User: The target is a bacterial VWA domain-containing protein. Its site offers a strand whose backbone needs hydrogen-bond partners, amid greasy side chains and scattered charges. How does a 64-residue minibinder meet all of that?

Target: MFGSIPPTLTKDPVMTSDLDAVAFAVNPEPRCACLLVLDVSGSMEGERIDALNEGLQVFQDALRQDELAAKRVEVGILSFGDSVRIVQDFVTADEFVAPTLVADGVTPMGEAVEQGLDMIEARKRVYDANGIAFSSTVPGSS

Starting binder: LLRRLARLVLEAARRAGAGAVSIIIEANGNTYVFEFRSDGRVRFRYYPADSDEPVAEVELDDLR

Advisor: Its first strand pairs with the target's, while its helix lies against the neighbouring hydrophobic surface. All structures and mutation outcomes here are computed predictions, not measurements. Each candidate is compared with the baseline, the best design so far.

User: Binder Glu26 pairs with target Ala33 and rests against Ile120, Lys124 and Phe134. What does Glu26→His do to the interaction?

Advisor: Nothing notable is predicted, so the baseline stays. Histidine keeps the same contacts, including the backbone bond, suggesting that the negative charge is dispensable.

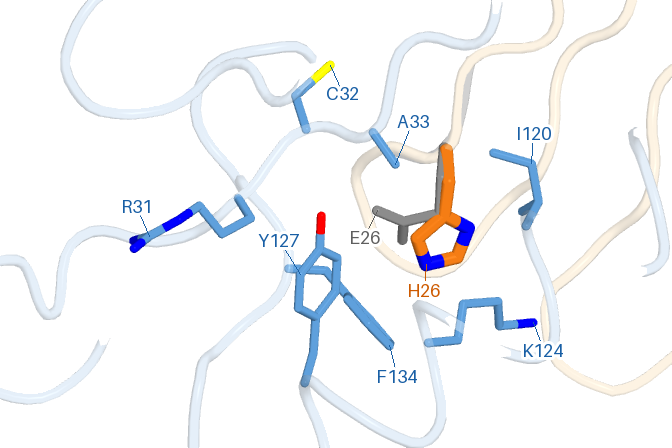
Glu26→His, old side chain gray and new orange, with target residues including Ala33, Lys124 and Phe134 in blue. These views use one predicted model apiece and draw its polar contacts as dashes; some don't hold up in repeat predictions, and the text doesn't count them.

User: Binder Leu5 touches target Cys34, Phe59 and Val73; Ala12 meets target Gly55; Ala20 meets target Asp39 and Met44. True or false: Leu5→Met, Ala12→Leu and Ala20→Phe together strengthen binding.

Advisor: False; predicted binding is essentially unchanged, and none is kept. They newly reach target Leu63, Leu36 and Leu56, and Met109, respectively, but individual gains and losses could cancel.

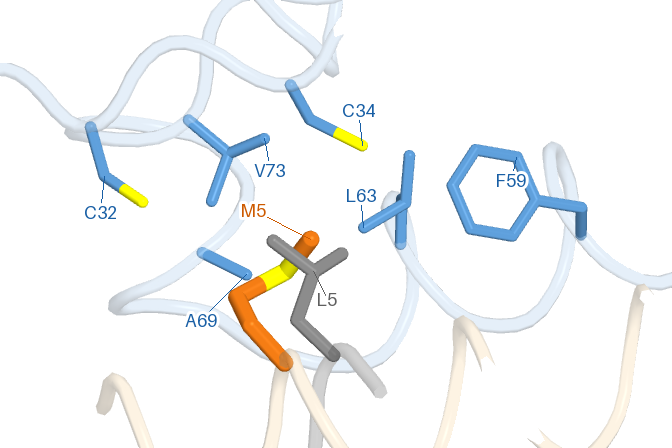
Leu5→Met beside target Cys34, Phe59, Leu63 and Val73.

User: Binder Ala27 grazes target Phe134 and Ser135. Does the Ala27→Glu candidate bind less well than the baseline?

Advisor: No, it is predicted to bind better and becomes the baseline. Glutamate only brushes target Cys32, Ser135 and Ser136, so its contacts don't explain the gain.

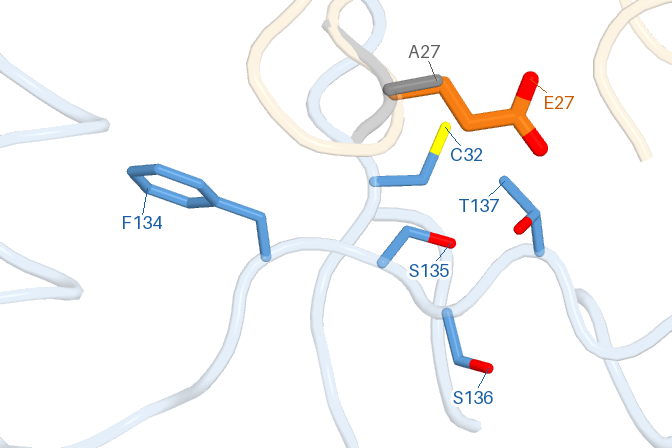
Ala27→Glu near target Cys32, Ser135 and Ser136.

User: Binder Ala16 touches target Leu52, and its backbone hydrogen-bonds to target Arg48. Good or bad for binding: Ala16→Asp?

Advisor: Bad, in the prediction, so alanine stays. Aspartate trades both contacts for target Ala51. A carboxylate probably suits this partly greasy spot poorly, and aspartate is a weaker helix former.

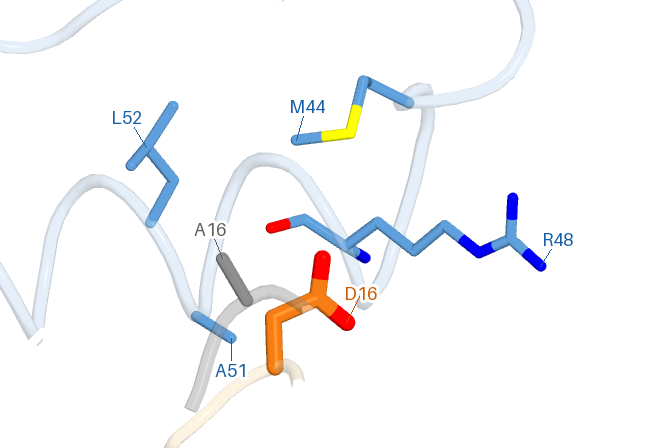
Ala16→Asp among target Met44, Arg48, Ala51 and Leu52.

User: Binder Ser22 pairs with the backbone of target Val37. How does Ser22→Ala compare with the baseline?

Advisor: It is expected to bind about equally and is not adopted. Alanine adds packing against that valine and retains the pairing, which needs no hydroxyl.

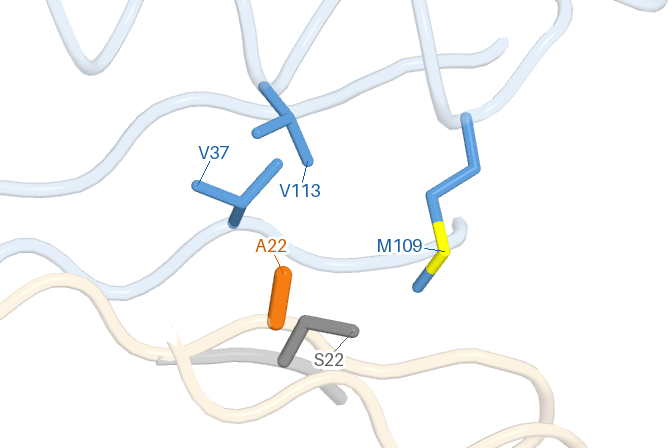
Ser22→Ala near target Val37, Met109 and Val113.

User: Binder Glu35 hardly reaches target Val113. What does Glu35→Val do?

Advisor: The modelled interaction holds, and glutamate stays. Valine settles against target Met109, a contact perhaps too peripheral to matter.

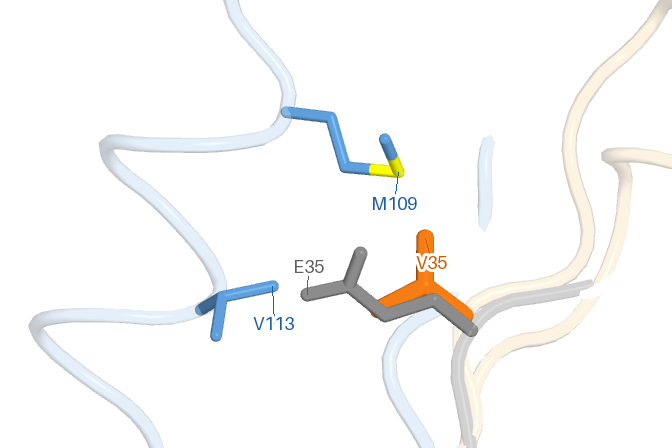
Glu35→Val beside target Met109 and Val113.

User: Binder Ile24 pairs with target Leu35 and nestles among Val37, Val113, Gly116, Leu117 and Ile120. True or false: Ile24→Phe strengthens binding.

Advisor: False; predicted binding weakens, so isoleucine stays. The candidate cannot be placed reliably, leaving its contacts unknown. A rigid ring may fit badly between the target's strand and helix.

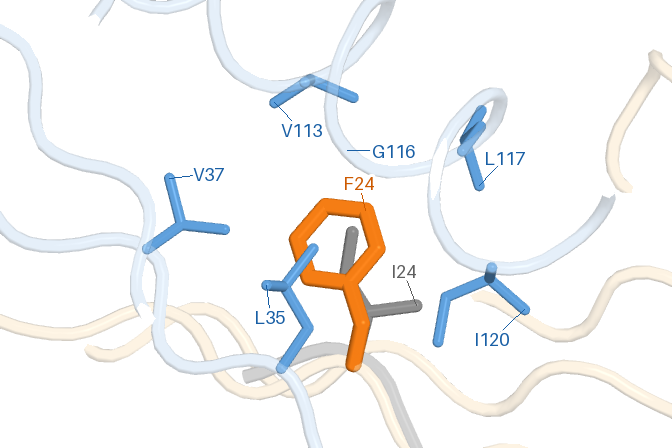
Ile24→Phe with target Leu35, Val37, Leu117 and Ile120.

User: Ala12, on the binder's helix, faces target Gly55. Does Ala12→Ile bind less well?

Advisor: No, modelled binding improves, and it is carried forward. Isoleucine keeps that contact and reaches target Phe59, plausibly filling space left by glycine's lack of a side chain.

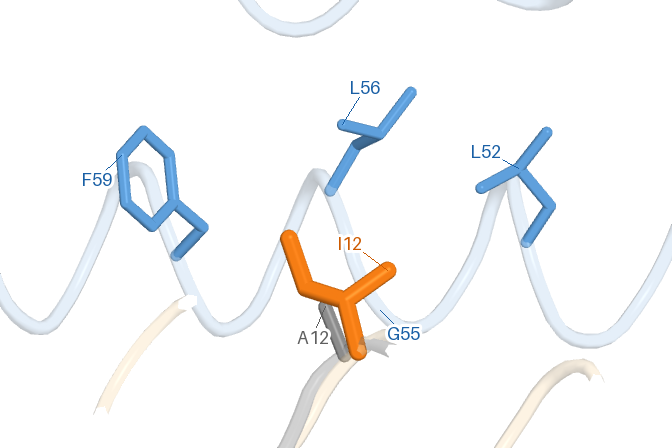
Ala12→Ile near target Leu52, Gly55 and Phe59.

User: Binder Leu1 touches target Cys32, Ala69 and Val73, while binder Ala20 and Ser22 pair with target Asp39 and Val37. Good or bad: Leu1→Met, Ala20→Ser and Ser22→Ala together?

Advisor: Good for predicted binding; all three join the baseline. Met1 adds target Leu68 and Arg72, Ser20 gains another hydrogen bond to target Asp39 and touches Met109, and Ala22 leans on target Val37. Ser22→Ala was neutral earlier, which hints at the other two without isolating either.

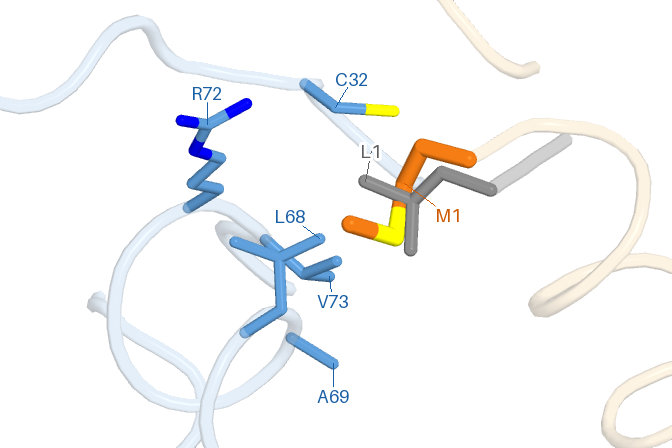
Leu1→Met among target Leu68, Ala69, Arg72 and Val73.

User: Binder Ile12 now touches target Leu36 and Phe59, with binder Ala22 on target Val37 and Ile24 in its hydrophobic groove. How does a candidate with Ile12→Glu, Ala22→Leu and Ile24→Met compare?

Advisor: It is predicted to bind far more weakly and is discarded. The binder shifts: its Leu22 and Met24 keep their pairing and packing, but Glu12 only skims target Gly55. Placing charge against a greasy surface is a plausible cause, though the other mutations may contribute.

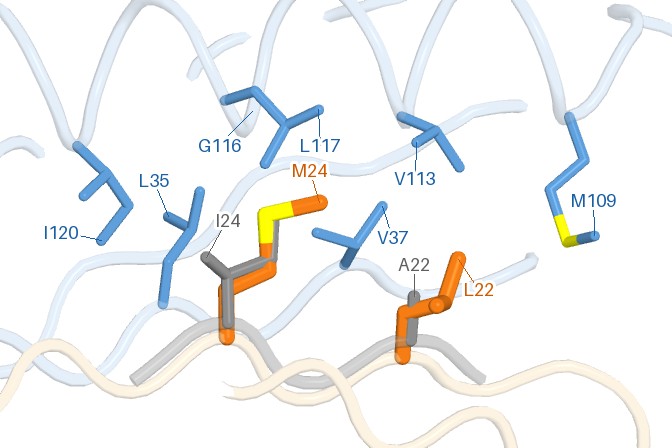
Ile24→Met and Ala22→Leu against target Leu35, Val37, Met109 and Leu117.

User: Binder Ala16 now lightly touches target Met44 and Leu52. What does Ala16→Gly do?

Advisor: It loosens the predicted interaction and is dropped. Glycine grazes target Arg48 and Ala51, and binder Arg15 loses a salt bridge to target Glu54. Like aspartate, glycine may destabilize the helix.

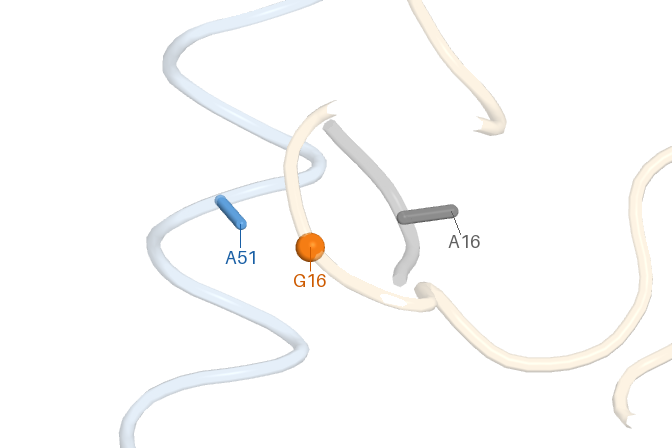
Ala16→Gly near target Ala51, with the old binder laid onto the new pose.

User: Binder Ile12 still contacts target Leu36 and Phe59. True or false: the reversal Ile12→Ala strengthens binding.

Advisor: False; computed binding gets weaker, so isoleucine remains. Alanine reaches only target Gly55, supporting the idea that this position benefits from hydrophobic bulk.

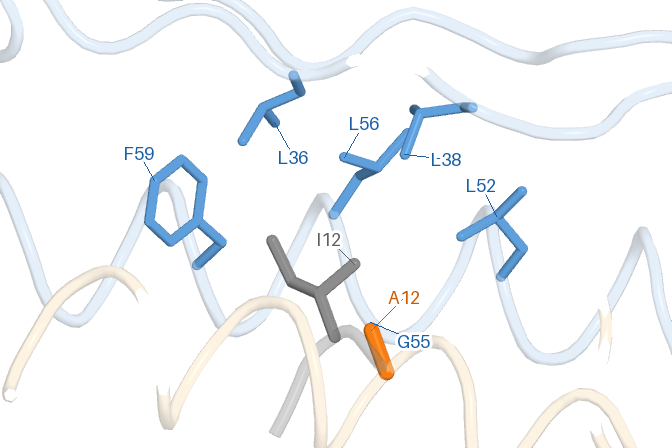
Ile12→Ala near target Leu36, Gly55 and Phe59.

User: Leu8, on the binder's helix, lies against target Phe59, Ala62 and Leu63. Does Leu8→Thr bind less well?

Advisor: No, about as well in the prediction, and the baseline stands. Of those partners threonine keeps only Phe59, so the others seem expendable, unless new contacts elsewhere compensate.

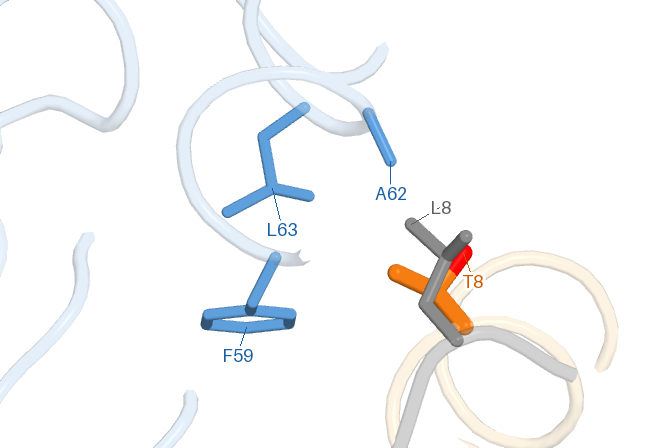
Leu8→Thr beside target Phe59, Ala62 and Leu63.

User: Ile23, on the binder's pairing strand, touches target Leu36; binder Leu10 and Glu57 have no lasting target contact. Good or bad: Leu10→Gln, Ile23→Ala and Glu57→Asp?

Advisor: Good, as modelled, giving a new baseline. Ala23 just brushes target Leu35, and the other two remain off the interface. Binder Val9 now meets target Leu36, so the helix may settle differently, but the contacts give no clear explanation.

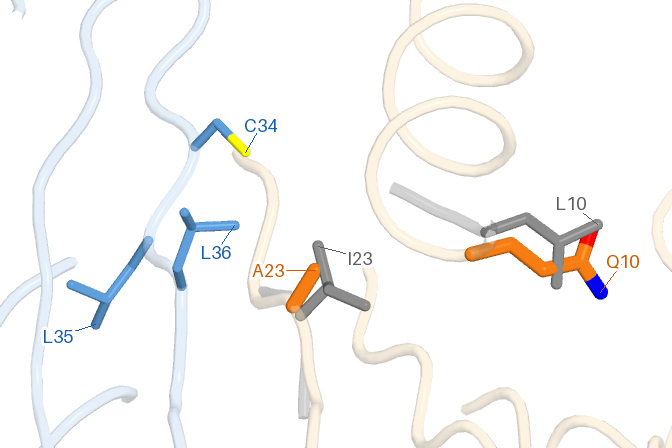
Ile23→Ala and Leu10→Gln, with target Cys34, Leu35 and Leu36.

User: Binder loop residues Ala18 and Asp50 graze target Arg48 and Lys124, respectively; binder Val55 makes no consistent contact. How does combining Ala18→Tyr, Asp50→Gly and Val55→Ala compare?

Advisor: Expected binding matches the baseline, which stays. Tyr18 scarcely touches target Arg48 and the others sit clear, probably leaving little to gain or lose.

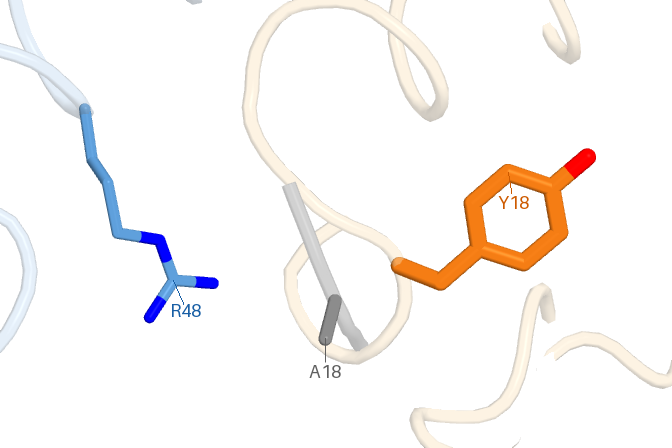
Ala18→Tyr near target Arg48.

User: Val9, on the binder's helix, sits against target Leu36 and Phe59. What does Val9→Tyr do?

Advisor: It greatly loosens the predicted interaction, so valine stays. Tyrosine has the same partners, so contacts alone don't explain it. Its large ring and hydroxyl may be hard to bury there.

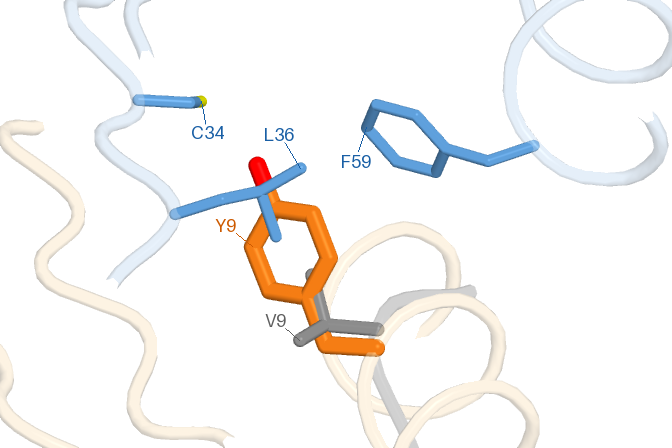
Val9→Tyr against target Cys34, Leu36 and Phe59.

User: Binder Glu27 brushes target Cys32; the binder's own Asp39 and Phe44 lack stable target contacts. True or false: Glu27→Ser, Asp39→Ser and Phe44→Tyr together strengthen binding.

Advisor: True, predicted binding improves, and all are kept. Ser27 skims target Ser135, Ser136 and Thr137, while the other two stay off the interface. Binder Glu26 and Asn28 gain contacts with target Phe134 and Ser136, respectively. A closer fit to that loop may help, but no single mutation can take the credit.

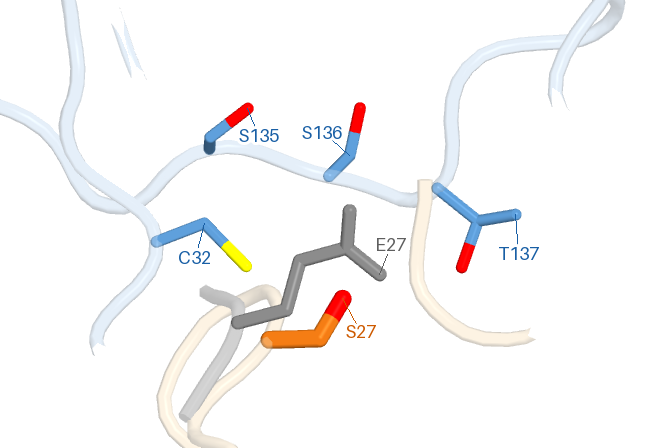
Glu27→Ser near target Cys32, Ser135, Ser136 and Thr137.

User: The backbone of binder Ala18 now hydrogen-bonds to target Arg48. Does Ala18→Trp bind less well?

Advisor: No, it is predicted to bind just as well, and alanine is retained. Tryptophan loses that bond and makes only glancing contact with the arginine. Like tyrosine, it apparently finds no pocket.

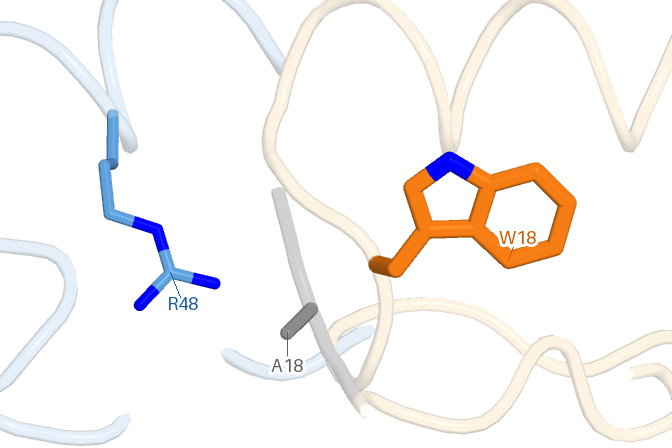
Ala18→Trp near target Arg48.

User: Which design is best overall, and what does this target want?

Advisor: The best is the baseline that gained Glu27→Ser, Asp39→Ser and Phe44→Tyr: MLRRLARLVQEIARRAGAGSVAAIIESNGNTYVFEFRSSGRVRYRYYPADSDEPVADVELDDLR

It also carries Met1, Gln10, Ile12, Ser20, Ala22, Ala23 and Asp57. It is predicted to bind far better than the start, with a confidently modelled interface.

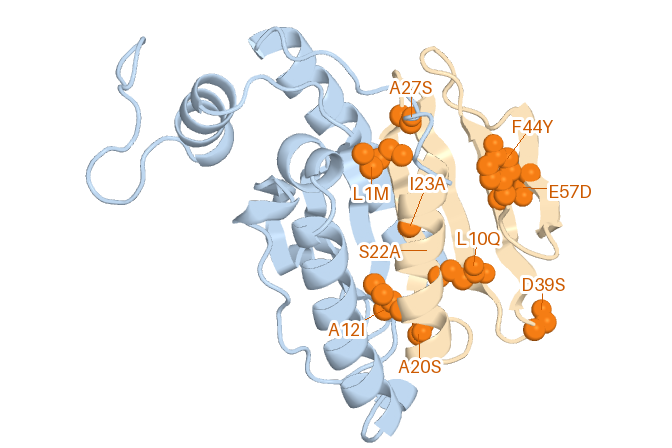
The final complex, target pale blue and binder pale orange, with side chains that differ from the start as orange spheres.

The predictions favor a binder strand whose positions 20, 22, 24 and 26 pair with target Asp39, Val37, Leu35 and Ala33. Small side chains suffice at 20, 22 and 23, while isoleucine at 24 fills the groove beside target Leu117 and Ile120.

On the binder's helix, they favor compact valine at 9, larger hydrophobic isoleucine at 12 and alanine at 16. Greasy residues at 1, 5 and 8 extend that face, though 8 tolerates threonine, and binder Arg4 forms a salt bridge with target Asp66.

They disfavor aromatic bulk at 9 and 24, aspartate or glycine at 16, and alanine or, less certainly, a negative charge at 12.